The target was the DUF6894 domain-containing protein from Microvirga.

Target sequence: MPRFYFHIRNGDAFEDRDPEGEDLFDLEDACAEALDVARDFWKDWPHAEIGMAVEVVDEVGQTVLTVPFAAAVDPHSR

Starting nanobody, numbered sequentially along the chain: QVQLQESGGGLVQAGGSLRLSCAASGSTSNIELMGWYRQAPGKQREFVAISQGDTPLHAGSVKGRFTISRDNAKNTVYLQMNSLEPEDTAVYYCNVVINNIGYWGQGTQVTVSA

Predicted starting complex, target first:
């Protein structure tokens, strides 16, 4: 199983780095996890910003997916 | 200032097909992502399919049955839903991300009867 790391980025800076990662079957599973990460961060951190994104990084450090919080949460339904 | 027009939902028997459409209008330059989400009663909204650029990604539960596609000239995203099951019954929401701003449709009901 490939391992993916789910970092939270605010612009060019990392708000939170994932030091452990998660073994997932494929990129679609990583996308689902990234959306859950964004939703959980949005719920748990009152200062989370809609301009944040989850940056999904593989084992060699390559960004393979960027999931904006705007794709995970509807700020009008909060 | 973006408006989303969703269409294509309805009632269908198990094994049937539906095609959802979501047209974005207004200030639609720089569309980063278009996608489909669904929410069944008493459940959280879940990812169904997204198109980031022209790269489609489908949730495992719908892979092989649902296909997301885009018409970039019309700023429209589609979801072709085949082999529908009662478990697919939900309100389906279109999402469009433009310049880090997320726009959500009002939702369209899909009901799959046994």
């Amino acid at each position: 199983m490939p391992r993916f790391y789910f970092h939270i980025r605010n612009g060019d800076a990392f708000e939170d780095r994932d030091p452990e990662g998660e073994d997932l079957f494929d990129l679609e599973d990583a996308c689902a996890e990234a959306l859950d990460v964004a939703r959980d961060f949005w719920k748990d951190w009152p200062h989370a910003e809609i301009g944040m994104a989850v940056e999904v990084v593989d084992e060699v450090g390559q960004t393979v997916l960027t999931v904006p919080f705007a794709a995970a949460v509807d700020p009008h339904s909060r | 200032q973006v408006q989303l027009q969703e269409s294509g939902g309805g009632l269908v028997q198990a094994g049937g097909s539906l095609r959802l459409s979501c047209a974005a209008s207004g200030s639609t330059s720089n569309i980063e992502l278009m996608g489909w989400y669904r929410q069944a009663p008493g459940k959280q909204r879940e990812f169904v399919a997204i198109s980031q650029g022209d790269t489609p990604l489908h949730a495992g539960s719908v892979k092989g049955r649902f296909t997301i596609s885009r018409d970039n000239a019309k700023n429209t995203v589609y979801l072709q839903m085949n082999s529908l099951e009662p478990e697919d019954t939900a309100v389906y929401y279109c999402n469009v991300v433009i310049n880090n701003i997320g726009y959500w449709g009002q939702g369209t009901q899909v009901t799959v009867s046994a």

All structures and binding effects here were computed from predicted interfaces, not measured.

The first round made the replacement Q52I in the nanobody's CDR2, where glutamine hydrogen-bonded to the backbone of target T66. The variant scored above the starting design and became the parent sequence. I52 only grazed the target strand at L65, T66 and V67, but a nonpolar side chain may have suited that largely hydrophobic stretch better than an amide.

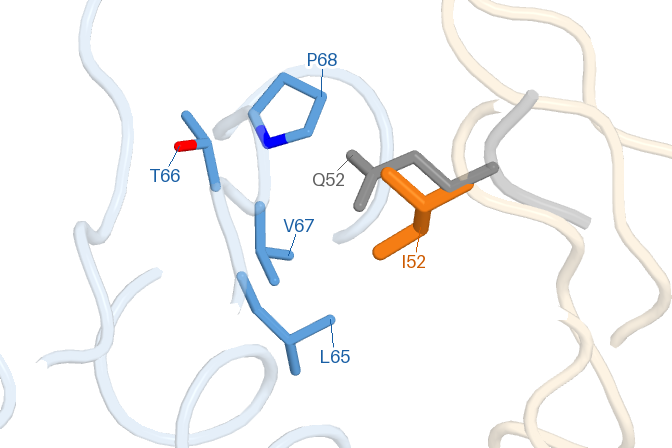
Q52I beside target residues L65 to P68, with the old side chain gray, the new one orange and the target blue. Throughout, dashed lines are the polar contacts of just the one model drawn; the text counts only contacts that most of the models share.

Round two combined I50V+I101L. In CDR2, I50 rested on target C31, while I101 in CDR3 brushed target A70. The modelled interaction was essentially unchanged, so the parent sequence stayed. V50 loosened the C31 contact and L101 still skimmed A70, suggesting that neither position was bearing much load.

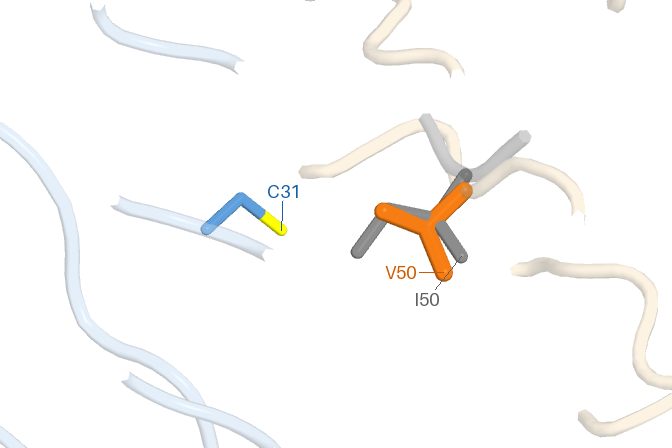
I50V next to target C31.

Next came P56S+H58Y+V97I+G102A. The CDR2 residues P56 and H58 lightly touched target E28; in CDR3, V97 sat against target P68, A70 and A71, and G102 grazed A70. This scored far below the parent sequence, with no reliable binding pose. Replacing a proline and a glycine could have altered both loops, but no single cause could be identified.

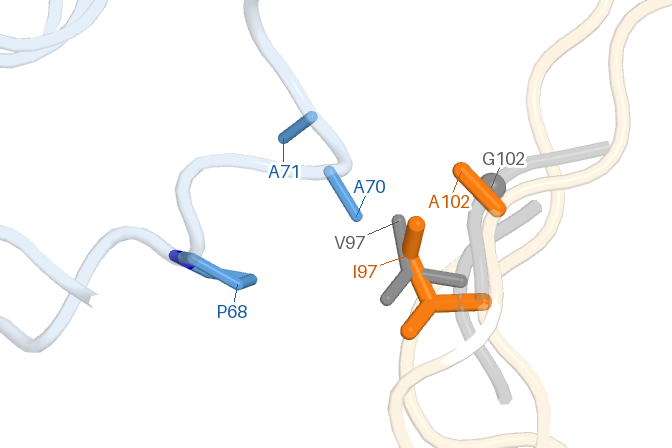
V97I and G102A near target P68, A70 and A71.

Round four took V97I alone, at the valine nestled against target P68, A70 and A71. The modelled interaction got weaker. Isoleucine kept those partners, but nanobody N100 lost contact with target G51, so the extra carbon may have nudged CDR3 out of place.

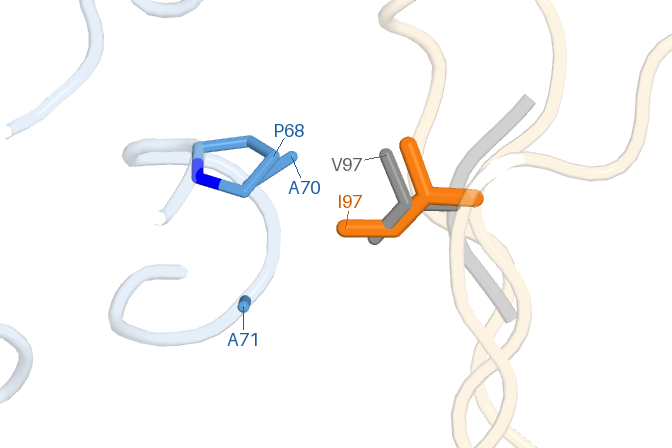
V97I against target P68, A70 and A71.

Round five tried E32Q+I50L+H58R+I101V. In CDR1, E32 had no stable partner; I50 lay on target C31, H58 grazed E28, and I101 grazed A70. The combination scored above the parent sequence and replaced it. R58 formed a salt bridge and a backbone hydrogen bond with target E28, and framework K63 paired with target D29. L50 leaned on target L35, while Q32 and V101 made only faint contacts. Removing a negative charge and adding a positive one plausibly suited this acidic target, though the credit belonged to the whole set.

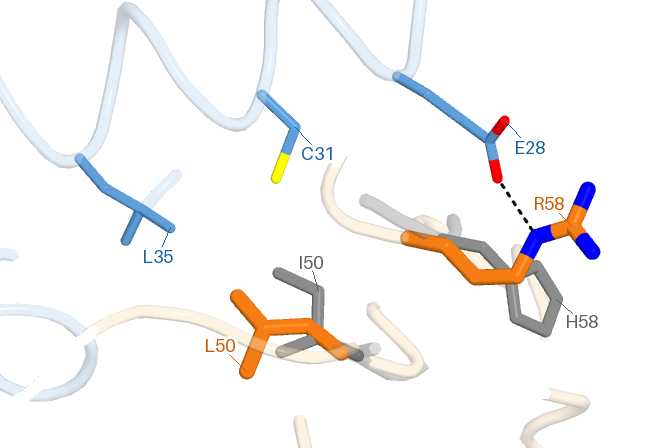
I50L and H58R with target E28, C31 and L35.

Round six tested V97I on this new background, where valine still met target P68, A70 and A71. It scored below the parent sequence. I97 lost A71, and nanobody L33 and Y37 lost their packing against target P68 and A71, respectively. In this pose, the larger side chain seemed to hold its neighbours off the surface.

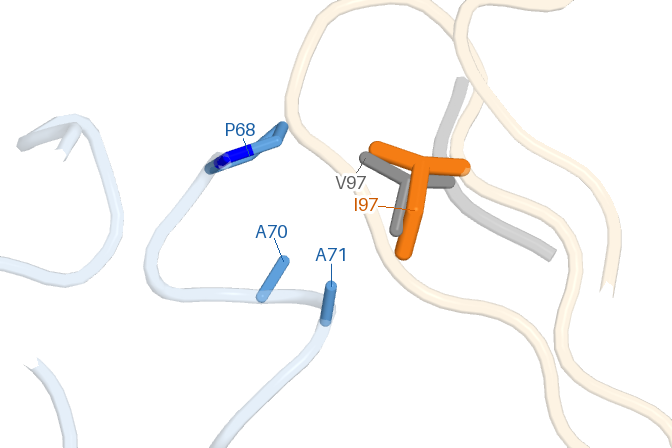
V97I near target P68, A70 and A71.

In round seven, L57R+N95V changed a CDR2 leucine lodged among target L27, E28, C31 and L65, and a CDR3 asparagine skimming A70 and A71. The modelled interaction weakened. R57 no longer reached L65, V95 only brushed A70, and CDR3 lost contacts with target P68 and G51. Despite the nearby E28, arginine was probably a poor match for a mostly hydrophobic site, although N95V may have contributed.

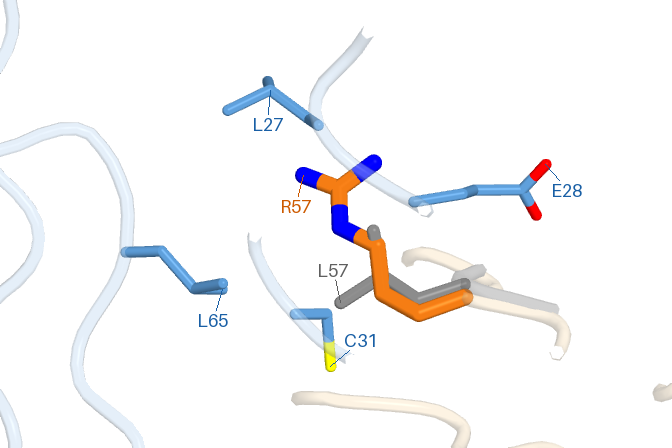
L57R among target L27, E28, C31 and L65.

Round eight brought L50V+L57N+V97I+N100V. L50 contacted target L35, L57 occupied the patch around L27 and C31, V97 met P68, A70 and A71, and N100 in CDR3 touched G51. The result fell far below the parent sequence, and no dependable pose emerged. Trading two leucines for smaller residues, one of them polar, may have stripped away too much hydrophobic contact.

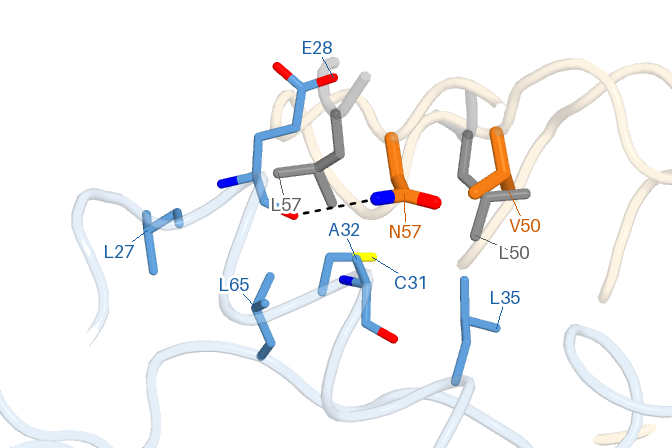
L57N and L50V by target L27, E28, C31, A32, L35 and L65.

L50P+P56E followed, replacing the leucine on target L35 and the proline at the edge of E28. It scored far below the parent sequence and could not be placed with confidence. Proline might have distorted the strand entering CDR2, and glutamate might have been repelled by target E28.

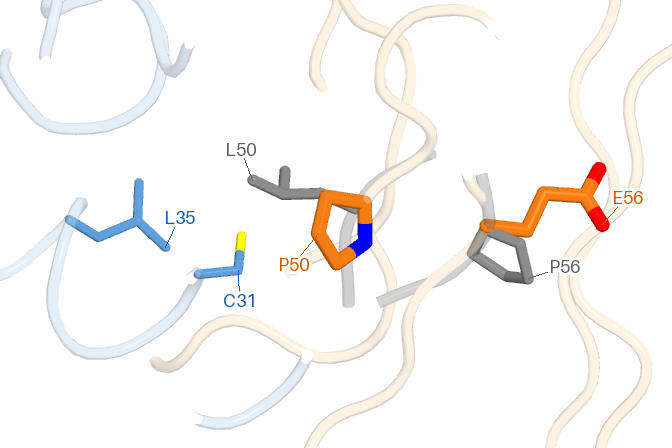
L50P and P56E, with target C31 and L35.

Round ten made T28V in CDR1, at a threonine with no lasting target contact. The score was about level, and the parent sequence was retained. Valine found no partner either, consistent with a position outside the interface.

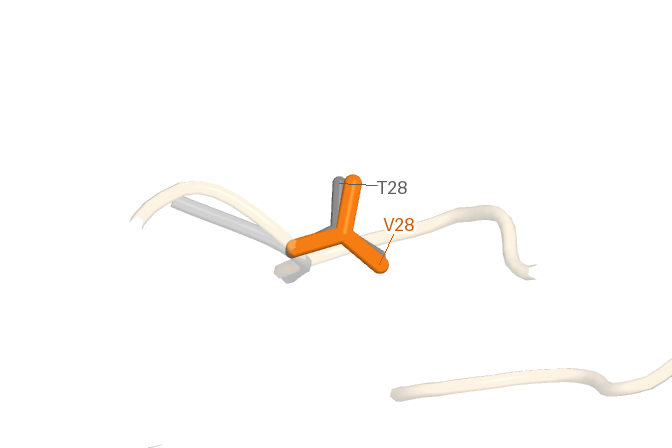
T28V, with no target residue close enough to be drawn.

Round eleven combined L33F+T55W+N100K+G102T. In CDR1, L33 pressed on target P68 and A71, and in CDR2, T55 grazed L27. N100 touched target G51, and G102 skimmed A70. The variant scored far below the parent sequence, with no trustworthy pose. Every replacement added bulk, so crowding was a plausible cause.

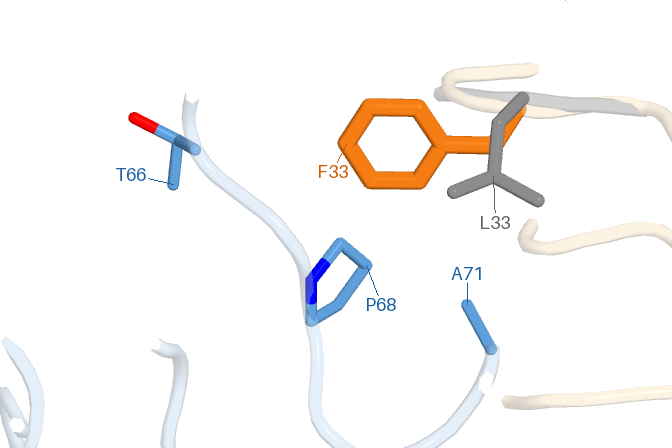
L33F laid onto the parent sequence's pose, near target T66, P68 and A71.

Round twelve paired T55V+V97I, changing the threonine that brushed target L27 and the valine against P68, A70 and A71. The modelled interaction got stronger, and this became the parent sequence. The pose shifted: V55 settled on target L27 and L65, I52 engaged L65 and V67, and Q32 took up P68. I97 kept A70 and A71, while framework Y37 lost its hold on A71. Swapping threonine's hydroxyl for a methyl probably suited the target leucines. Since V97I alone had lowered the score, T55V was the likelier driver, though it was never tested separately and the new pose may have accommodated isoleucine better.

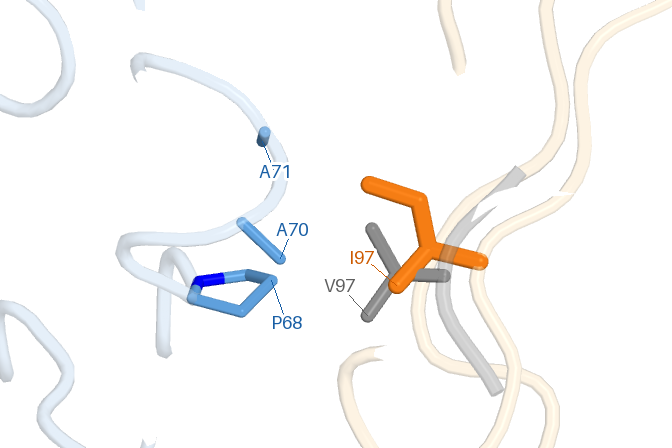
V97I alongside target P68, A70 and A71.

Round thirteen tried P56L+L57I. P56 grazed target E28, and L57 now rested on the helix at C31 and A32. The pair scored far below the parent sequence. L56 still only skimmed E28, and I57 met L27, E28 and C31, but nanobody L33, I52 and V55 lost target A71, V67 and L27, respectively. Losing proline's rigidity or moving the side-chain branch point may have unsettled CDR2.

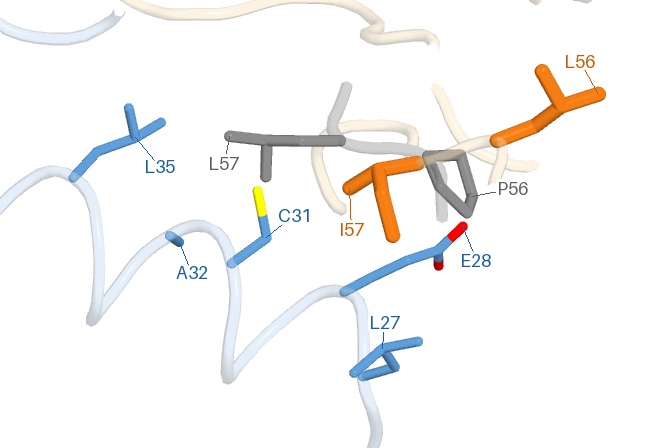
L57I and P56L by target L27, E28, C31, A32 and L35.

Round fourteen made L57A alone, shortening the side chain on target C31 and A32. The modelled interaction became much weaker. Alanine retained only C31, and nanobody Q32 lost target P68. Contacts regained by nanobody L33, Y37 and F47 did not compensate, suggesting that leucine's reach and shape helped seat the binder.

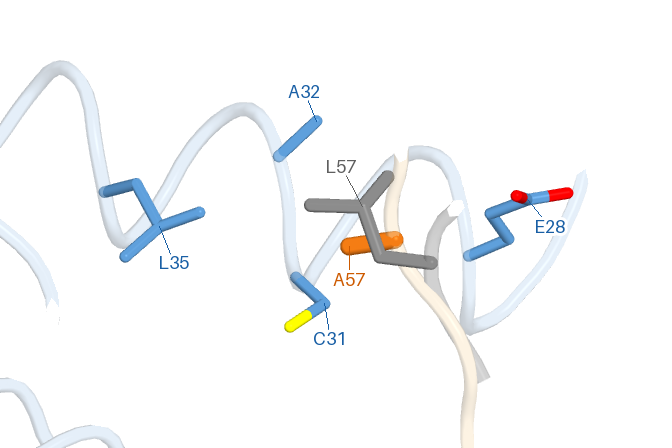
L57A facing target E28, C31, A32 and L35.

In round fifteen, L50I+V55F replaced a leucine now only brushing target C31 and L35, and the valine on L27 and L65. It scored far below the parent sequence and gave no credible pose. Earlier designs had tolerated I50, making an oversized ring at position 55 the likelier problem.

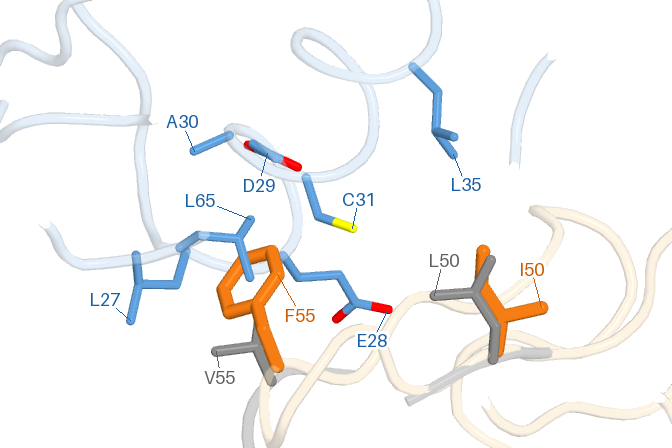
V55F and L50I laid onto the parent sequence's pose, near target L27, C31, L35 and L65.

V55I+L57S came next, altering the valine on target L27 and L65 and the leucine on C31 and A32. The modelled interaction weakened sharply. I55 kept both partners, and S57 touched C31 and hydrogen-bonded to the backbone of target A32. The surrounding contacts rearranged as they had with L57A, suggesting that a hydrogen bond could not replace leucine's bulk.

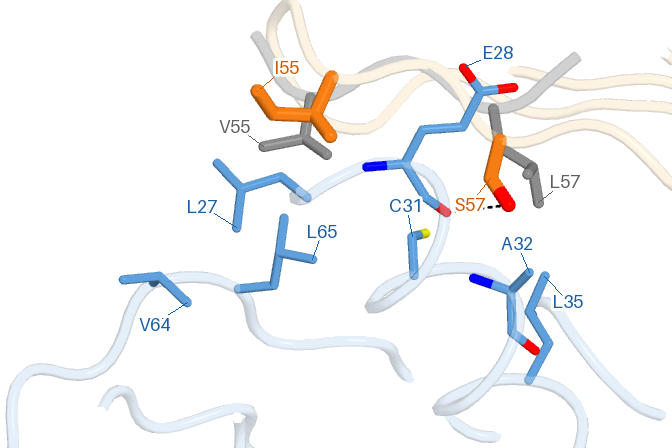
L57S and V55I among target L27, C31, A32 and L65.

Round seventeen made V55W, at the valine lying against target L27 and L65. It scored far below the parent sequence. Tryptophan held only L27, while nanobody Q32, I52 and L57 lost target P68, V67 and A32, respectively. The ring was probably too large to sit there without displacing its neighbours.

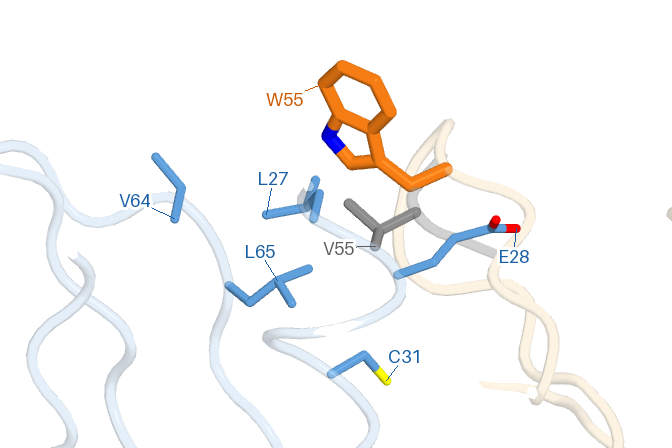
V55W near target L27, E28, C31, V64 and L65.

The best design was the one from round twelve, carrying E32Q+I50L+Q52I+T55V+H58R+V97I+I101V. It scored far above the starting nanobody and had a confidently predicted interface.

Its sequence: QVQLQESGGGLVQAGGSLRLSCAASGSTSNIQLMGWYRQAPGKQREFVALSIGDVPLRAGSVKGRFTISRDNAKNTVYLQMNSLEPEDTAVYYCNVIINNVGYWGQGTQVTVSA

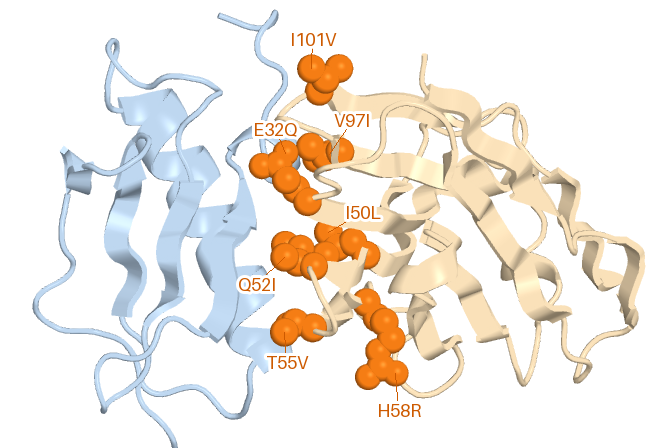
The whole final complex, with the target pale blue, the nanobody pale orange and the changed side chains as orange spheres.

For this target, the predictions favored a closely fitted, aliphatic CDR2: isoleucine at 52 against target L65 and V67, a compact valine at 55 on L27 and L65, and leucine at 57 on C31 and A32. Beside that patch, they favored arginine at 58, paired with target E28. Nanobody Q32, L33 and I97 covered the target's P68, A70 and A71, although isoleucine at 97 was favored only alongside V55.

The predictions argued against aromatic rings at 55 and against shrinking the leucine at 57 or making it polar. Every variant lacking P56 also scored far lower, though each carried other replacements. Overall, they favored hydrophobic side chains of the right size over sheer bulk, with positive charge directed at the acidic edge of the target's helix.